# Shaping a nanobody against iron-regulated protein A

The target is iron-regulated protein A (irpA) from the cyanobacterium Synechococcus elongatus. The site considered here spans several helices and their neighbouring loops, and is rich in aspartate and glutamate.

Target sequence: LITNQTIQGFVDQVVVPSYVSVAAGATQLEQALQTYQQAPTAANLEAARQAWRVARDRWEQTECFAFGPADSEGFDGAMDTWPIDRQGLKTAAAQPVEQREDSRKGFHAIEELLFAATEPTLSDRQHLVILATDLTKQAQGLVTRWQQASDQPAYRSVLLSAGSTDSAYPTLNAAGTEIVQGLVDSLSEVASEKIGGPLETQEPDRFESFVSRNTLSDLRNNWTGAWNVYRGQRSDGVAAGSLQQRLQQQHPVIAQQLDQQFATARQALWAIPEPIETNLASPRGKVAVLTAQTAIAAVSDTLERQVLPLVQ

The binder is a 124-residue nanobody, with three variable loops (CDR1, CDR2 and CDR3) on a supporting framework.

Starting sequence: EVQLVESGGGLVQPGGSLRLSCAASGFTFSSYAMGWFRQAPGQEREFVALISRSGGSTDYSDSAKGRFTISRDNAKNTVYLQMNSLKPEDTGVYFCAAKRGYSYYPTSASYDYWGQGTQVTVSS

This is the structural model for those sequences.
């Protein structure tokens, strides 16, 4: 099922461009926050808030390939820990950011200071620049870890050499298992935790991006990231050698089912009324959220029960 | 079948140390974030520490910071909690927990699998 072309497309058409896009978004957020700090107008606040949403969109499309350096070298923790320590964040401004716990930095720390009040304070604006500079450094570092060798090989090279003695992946199927497991884990988490937690507790502030009302966008981007990995590219169409194309060729019944389940999950997720945080309370909103949860779980279940065995 | 088996608990004097271990089986250990929670009599389980799937990220409750260290060995399917400078307030049953996926939360409701727990008692 998995070929060298499959792995190369995954890395070069999806993963690396996605992390480069995140780093560009983080840089734009940093610049918008610098501008807002220097000229704290309503227009500059809105520009900074929109820059956060853009960077967040790009980041949320990377969740299903957070294996490797993102996890093992602490980039994901530094960028995306939630919940944050709200009380500690207020006192952390004097603490060097590189010495902070993950719960006092990253996207959600920026989210708290940028969105929680109608207008950030002077101290908040100064702190936001510090946080955004660190976020940019982490995002650029993650790109570097995938593209450049240092005392460790570039992670691109680790994946592209799967099946050789120079790789942590002793076979092509080992690399394929990691790719498919990433899809399963990401989509299962969306269904069971990101949707399931708030739905079960009926507490809207259990939605990850409650403070900015951005959770529905996060979930839609998680789906988009998984869809891009499945198709082997970030643009429309199906990439040659992609998981989708290989399944269409070798297991057309599974591929047809999975294509249909992805489409059903997209329709359900985009049908949720915005913002998800306020619409959870209504019976209609609960039905829409539950429908999306079930549809996303179905994609993950098919990947786990029918696709994973094919790469193992 | 999934199993999480804690060990290393016991009775210790204030200021002492313990090392807890949790051996995991029945699931792909490296796909799970791991956490330690504790429960005193009459109280809800409370978060102590968590560690990401590969061990690259950790987080601690305020009461554990600076005294406890979580670590994991994916080759041995084991997670550890080194507890130093123990206080009577640390007394309770300590549970190992596993959560699938990339996100990790310091709440007990987020975890899929739980051990039976090991008793830690800190008394003079």
């Amino acid at each position: 099922l998995i070929t060298n072309q499959t792995i190369q497309g995954f890395v070069d058409q999806v993963v690396v461009p996605s992390y480069v896009s995140v780093a560009a978004g983080a840089t734009q957020l940093e610049q918008a926050l610098q501008t807002y700090q220097q000229a704290p107008t309503a227009a500059n606040l809105e520009a900074a808030r929109q820059a956060w949403r853009v960077a967040r969109d790009r980041w949320e499309q990377t969740e299903c390939f957070a294996f490797g350096p993102a996890d093992s070298e602490g980039f994901d923790g530094a960028m995306d820990t939630w919940p944050i320590d709200r009380q500690g964040l207020k006192t952390a401004a004097a603490q060097p950011v590189e010495q902070r716990e993950d719960s006092r930095k990253g996207f959600h720390a920026i989210e708290e200071l940028l969105f929680a009040a109608t207008e950030p304070t002077l101290s908040d604006r100064q702190h936001l620049v510090i946080l955004a500079t660190d976020l940019t450094k982490q995002a650029q570092g993650l790109v570097t870890r995938w593209q450049q060798a240092s005392d460790q090989p570039a992670y691109r090279s680790v994946l592209l050499s799967a099946g050789s003695t120079d790789s942590a992946y002793p076979t092509l199927n080992a690399a394929g298992t990691e790719i498919v497991q990433g899809l399963v884990d990401s989509l299962s988490e969306v269904a069971s935790e990101k949707i399931g937690g708030p739905l079960e507790t009926q507490e809207p502030d259990r939605f990850e991006s409650f403070v900015s009302r951005n959770t529905l966008s996060d979930l839609r981007n998680n789906w988009t990231g998984a869809w891009n990995v499945y198709r082997g590219q970030r643009s429309d169409g199906v990439a040659a050698g992609s998981l989708q194309q290989r399944l269409q060729q070798q297991h057309p019944v599974i591929a047809q089912q999975l294509d249909q389940q992805f489409a059903t999950a997209r329709q359900a997720l985009w049908a949720i009324p915005e913002p998800i945080e306020t619409n959870l309370a209504s019976p209609r909103g609960k039905v829409a959220v539950l429908t999306a949860q079930t549809a996303i779980a179905a994609v993950s279940d098919t990947l786990e029960r029918q696709v994973l065995p094919l790469v193992q | 079948e999934v199993q999480l088996v804690e060990s290393g608990g016991g009775l210790v004097q204030p200021g002492g140390s313990l090392r807890l271990s949790c051996a995991a089986s029945g699931f792909t250990f490296s796909s799970y974030a791991m956490g330690w929670f504790r429960q005193a009599p009459g109280q809800e389980r409370e978060f102590v520490a968590l560690i990401s799937r590969s061990g690259g990220s950790t987080d601690y409750s305020d009461s554990a910071k600076g005294r406890f260290t979580i670590s994991r060995d994916n080759a041995k399917n084991t997670v550890y909690l080194q507890m130093n400078s123990l206080k009577p307030e640390d007394t309770g049953v300590y549970f190992c927990a596993a959560k699938r996926g990339y996100s990790y939360y310091p709440t007990s409701a987020s975890y899929d699998y739980w051990g039976q727990g090991t008793q830690v008692t800190v008394s003079s």

Nothing here has been measured, and all structures and effects on binding are computed predictions. Each design applies its changes to the best design so far.

## The binder's loops

The starting design has no reliable placement on the target, so its residues have no assignable partners. How would you describe the impact of S57→Y in CDR2 and S108→P in CDR3 on binding?

Negligible, most likely: the prediction is as poor as before. The binder still has no settled position that could explain the result, and neither change is kept.

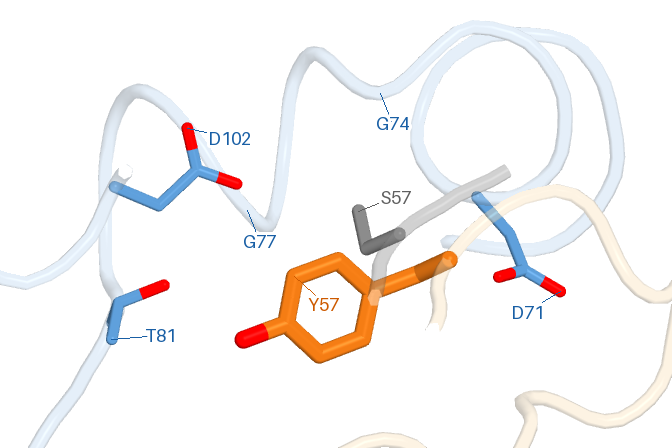
Binder change S57→Y is shown with target D71, G77, T81 and D102, with the old side chain gray, the new one orange and the target's residues blue. These views use one predicted model apiece and draw its polar contacts as dashes; some don't hold up in repeat predictions, and the text doesn't count them.

Had CDR3 carried Y105→H, replacing a tyrosine of unknown contacts with a smaller, more polar ring, would the binder be expected to hold on more firmly?

No, it is predicted to hold about as poorly. Its placement remains too uncertain to offer a reason, and Y105 stays.

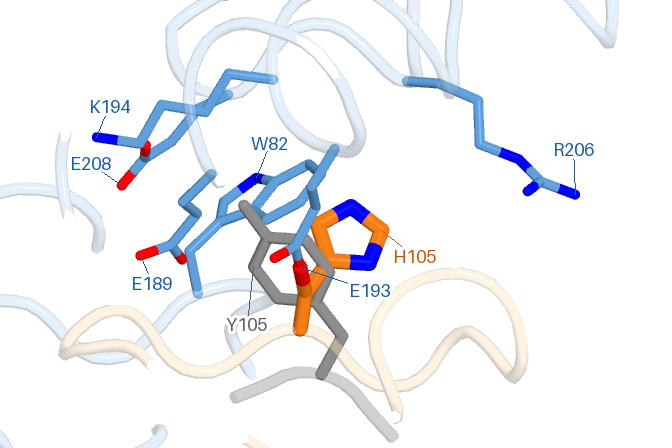
Binder change Y105→H is shown with target W82, E189, E193 and R206.

S108→Y puts a large aromatic ring in place of a CDR3 serine with no established partner. Keep or toss?

Keep; predicted binding improves, making this the best design so far. Tyrosine offers more surface to bury, but the binder is still not reliably placed, so no contact accounts for the gain.

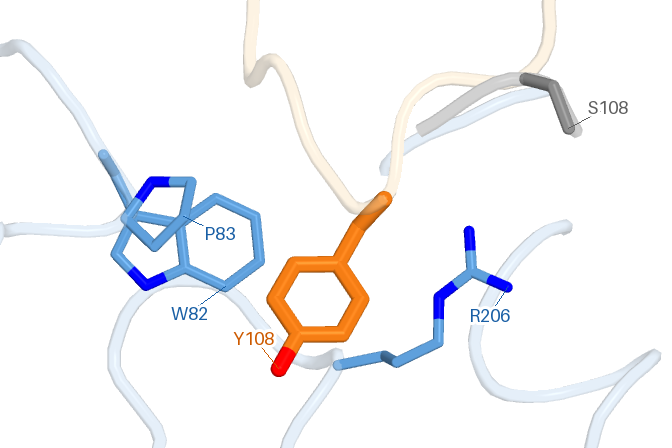
Binder change S108→Y is shown with target W82, P83 and R206, the old binder laid onto the new pose.

What is the impact of S30→D in CDR1 together with S103→K and Y108→S in CDR3, all at positions whose contacts are unresolved?

Predicted binding hardly moves, and the changes are dropped. The new charges may offset the loss of Y108, though there is no dependable structure to support that inference.

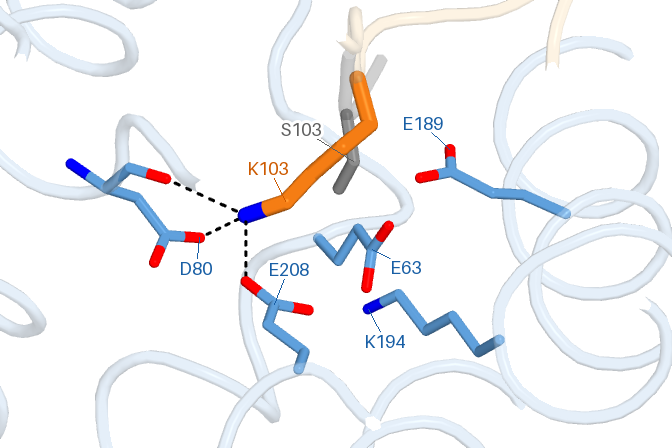
Binder change S103→K is shown with target E63, D80, E189 and E208.

With the same unresolved CDR3 positions changed by S103→R and Y108→S, would the modelled hold be firmer?

No, it is probably weaker, and both changes are discarded. Giving up the helpful Y108 could be enough to explain the prediction, so the arginine, whose partners are unknown, cannot be singled out.

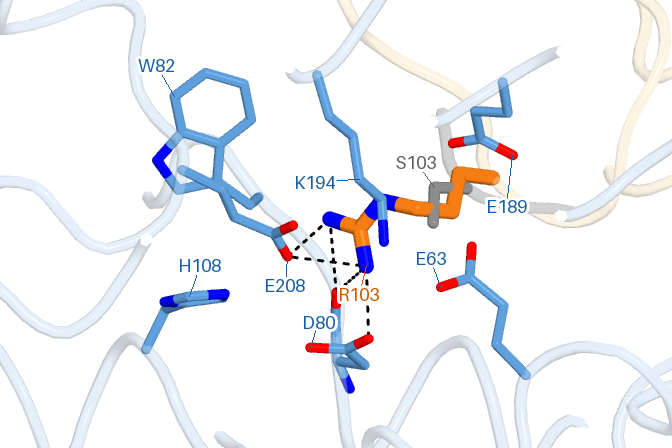
Binder change S103→R is shown with target E63, D80, W82 and E189.

R53→Y in CDR2 and R100→L in CDR3 replace arginines whose partners cannot be assigned. Keep or toss?

Toss; predicted binding worsens. No trustworthy contacts emerge, but removing positive charge plausibly reduces attraction to an acidic surface. Either change could be responsible.

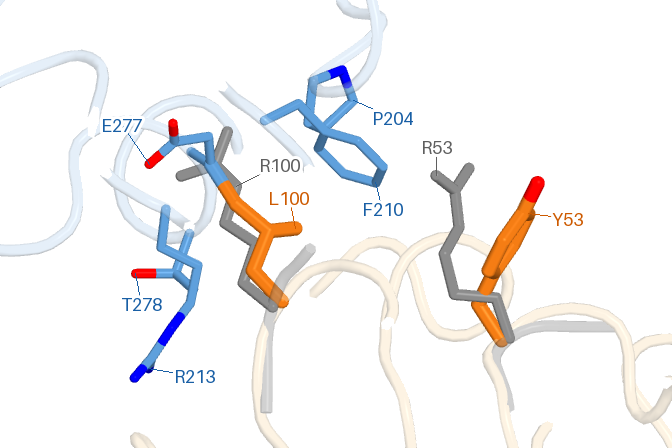
Binder changes R100→L and R53→Y are shown with target P204, F210, R213 and E277, the old binder laid onto the new pose.

## CDR3 and its neighbouring loops

How does binding respond to S31→Y in CDR1 with S103→H and Y108→S in CDR3, where none of the old residues has a known contact?

Positively, according to the prediction, and the binder now takes a well-defined position. Its Y31 rests against target Q181. Its H103 lies against target E63 and E189 and hydrogen-bonds to target D80 and E189, while its S108 makes no lasting contact.

Histidine can donate hydrogen bonds to carboxylates, and tyrosine reaches farther than serine, so either or both may anchor the binder. All three changes are carried forward.

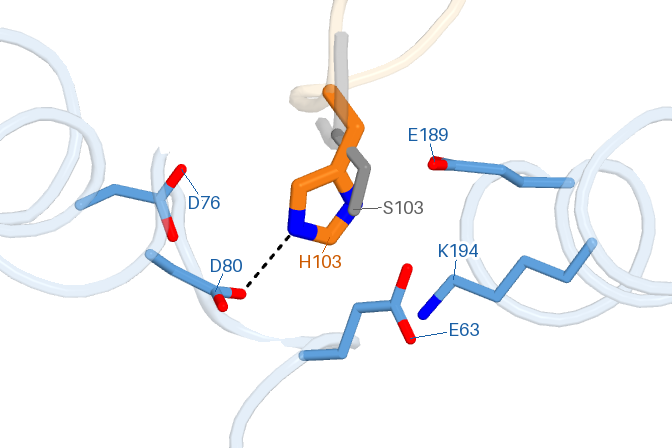
Binder change S103→H is shown with target E63, D76, D80 and E189.

In CDR3, K99 grazes target E189 and E193, R100 forms salt bridges with target D185 and E304, and Y102 sits against target A66 and F67. Would K99→R, R100→D and Y102→F give a firmer predicted hold?

No, the predicted hold is far weaker, and the binder loses its defined position. The likeliest cause is the aspartate, which puts a negative charge where arginine paired with acids. The bulkier residue at 99 or the missing hydroxyl at 102 may also contribute. None is kept.

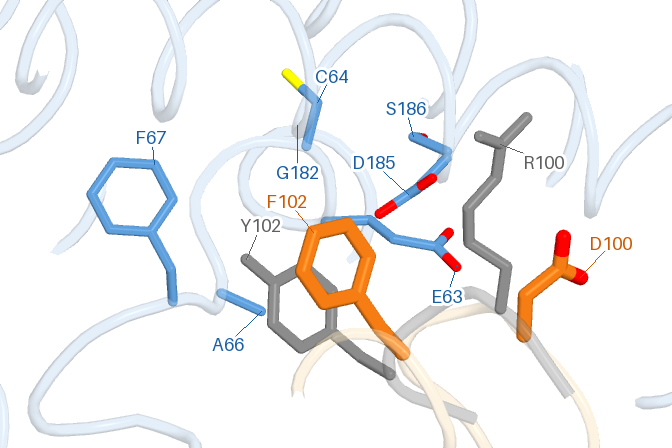
Binder changes Y102→F and R100→D are shown with target C64, A66, F67 and D185.

Binder S54 hydrogen-bonds to target D71 and the backbone of S72, binder H103 hydrogen-bonds to target D80 and E189, and binder S108 has no regular partner. S54→Y, H103→K and S108→P: keep or toss?

Keep; predicted binding improves slightly. Binder K103 forms salt bridges with target D80 and E208 and hydrogen-bonds to the D80 backbone. Binder Y54 lies against target F67, D71 and S72, retaining a backbone hydrogen bond to D71, while binder P108 stays unengaged. Elsewhere, the backbones of binder R53 and G56 gain hydrogen bonds to target D71, and binder Y105 meets target E189.

A full positive charge probably suits the acids around position 103, although the small gain belongs to the changes as a group.

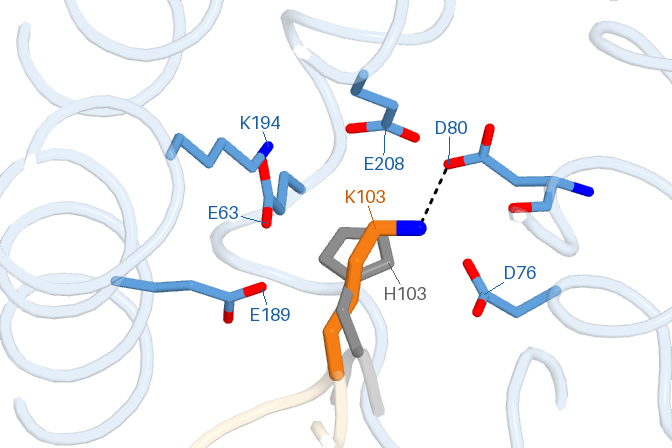
Binder change H103→K is shown with target D76, D80, E189 and E208.

## CDR2 and the rim of the interface

Binder Y54 now touches target F67, D71 and S72, whereas binder Y104 has no persistent contact. What impact do Y54→S and Y104→W have?

A negligible one is predicted, and neither is adopted. Binder S54 recovers its hydrogen bonds to target D71 and S72, and binder W104 finds no steady partner. Binder K99 gains contact with target E193, but binder R53 and G56 lose their backbone bonds to target D71. These gains and losses may roughly cancel.

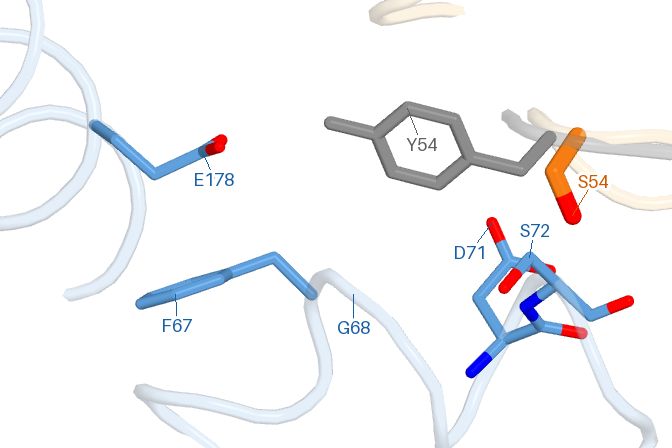
Binder change Y54→S is shown with target F67, D71, S72 and E178.

Binder S57 only brushes target D71 and D102, and binder T107 makes no regular contact. With S57→K and T107→E, would the binder be expected to grip more firmly?

No, it is predicted to grip far less firmly, and its placement becomes unreliable. Lysine may be too long for position 57 despite the acids nearby, or the new glutamate may be repelled by the acidic site. The two effects cannot be separated, and both changes are dropped.

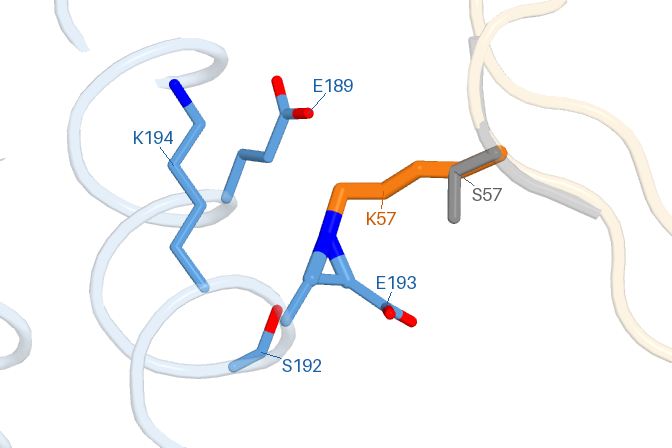
Binder change S57→K is shown with target E189, S192, E193 and K194, the old binder laid onto the new pose.

T28→I replaces a CDR1 threonine that has no lasting contact with the target. Keep or toss?

Either, as predicted binding is essentially unaffected. Isoleucine does not engage the target either, so its hydrophobic surface presumably has nothing to cover. The best design so far retains T28.

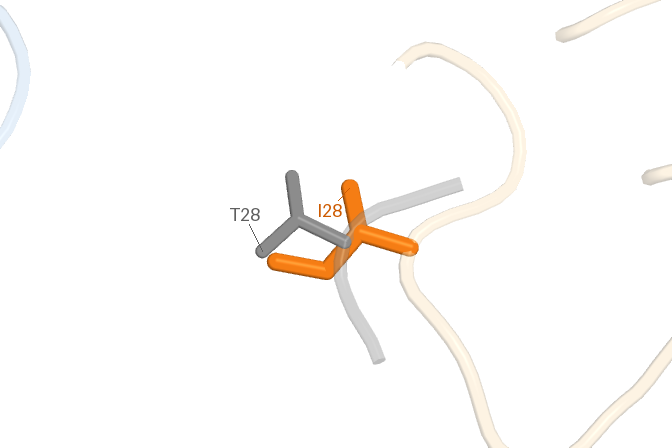
Binder change T28→I is shown with no target residue close enough to be drawn.

Binder S30 and T107 lack steady partners, while binder Y54 rests on target F67, D71 and S72. How would you describe the impact of S30→D, Y54→R and T107→Y?

Strongly positive in the prediction, and all three are carried forward. Binder R54 keeps the contacts with target D71 and S72, gives up F67 and adds a salt bridge to target E178. Binder Y107 settles against target R206, while binder D30 finds no partner. In addition, binder S57 hydrogen-bonds to the backbone of target G77, and binder K99 meets target E193.

The salt bridge and the tyrosine are both plausible contributors, since aromatic rings sit favorably against arginine's flat, charged end. Neither is tested alone.

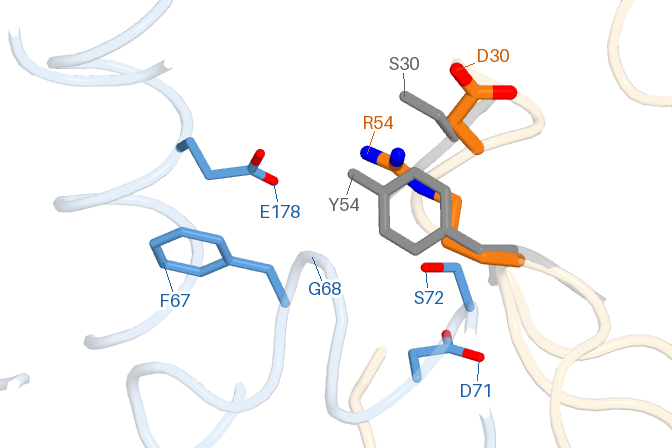
Binder changes Y54→R and S30→D are shown with target F67, D71, S72 and E178.

Binder S57 now hydrogen-bonds to the backbone of target G77. Would S57→Q tighten the modelled hold?

No, predicted binding weakens, so serine stays. Glutamine touches target G77 and hydrogen-bonds to target T81. However, binder K99 loses its salt bridge to target E189, and binder Y102 loses its hydrogen bond to the backbone of target C64. The longer side chain may shift the binder, gaining a local contact at the expense of CDR3.

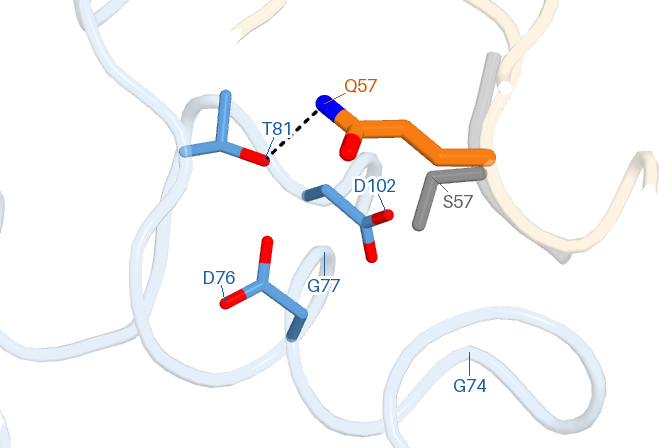
Binder change S57→Q is shown with target G74, G77, T81 and D102.

Binder R54 pairs with target E178 and touches target D71 and S72, while T58 in CDR2 and A109 and Y113 in CDR3 have no stable contacts. R54→Y, T58→K, A109→S and Y113→H: keep or toss?

Keep; computed binding improves. Binder Y54 preserves the contacts with target D71 and S72 without the salt bridge, and the other new residues remain unengaged. Binder S57 moves its hydrogen bond from target G77 to target D102, and binder K103 gains a salt bridge to target D76. Binder R53 loses its bridge to target D185, and binder Y102 parts from target E63.

These exchanges do not clearly explain the gain. A small resettling of the loops, or longer-range attraction from binder K58, may help.

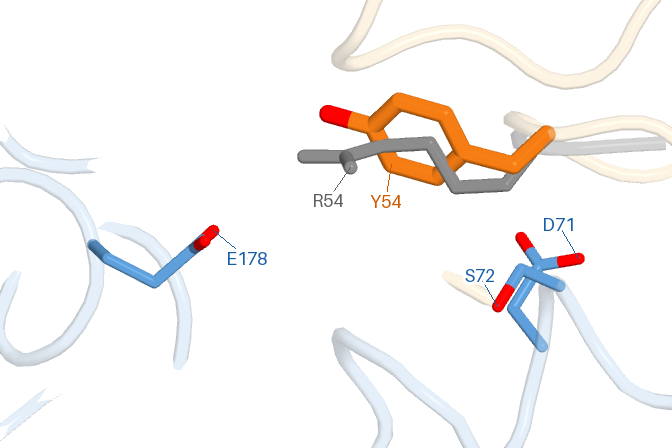
Binder change R54→Y is shown with target D71, S72 and E178.

## The interface as a whole

This last design is the best overall, with a confidently modelled interface and far better predicted binding than the start.

Final sequence: EVQLVESGGGLVQPGGSLRLSCAASGFTFDYYAMGWFRQAPGQEREFVALISRYGGSKDYSDSAKGRFTISRDNAKNTVYLQMNSLKPEDTGVYFCAAKRGYKYYPYPSSYDHWGQGTQVTVSS

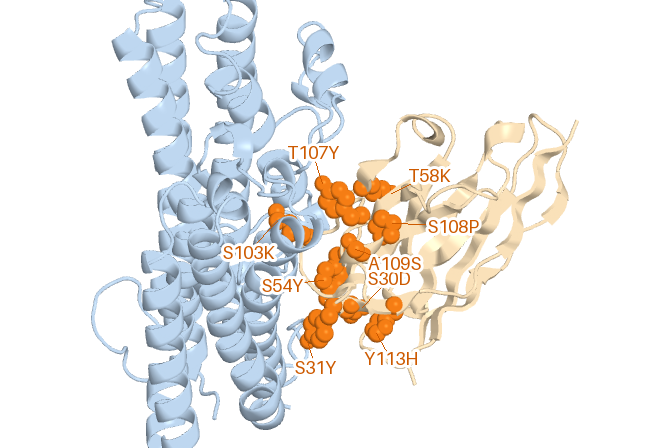
The final complex is shown with the target pale blue, the binder pale orange and the side chains that differ from the start as orange spheres.

The predictions favor a CDR3 that places positive side chains against the target's acids. Binder K99 pairs with target E189, binder R100 with target D185 and E304, and binder K103 with target D76 and D80. Outside that loop, binder R53 pairs with target E178, and framework K65 with target D85 and E101.

They also favor tyrosines around these charges. Binder Y102 covers target C64, A66, F67 and G182, and binder Y105 lies against target W82, E189 and E193. Binder Y31 and Y107 meet target Q181 and R206, respectively.

In CDR2, the modelled hold centres on target D71, which hydrogen-bonds to binder S52 and the backbones of binder R53, Y54 and G56. Position 54 accommodates serine, tyrosine or arginine, perhaps because its backbone bond survives each swap. Position 57 appears best left small, as no design with a larger residue there improves on serine.

The predictions argue against removing or reversing the positive charge at binder position 100, and possibly against an acid at 107, though both warnings come from combined changes. They favor positive charges that can reach an acid, rings that have a surface to lie on, and a compact serine at 57 that leaves the CDR3 contacts intact.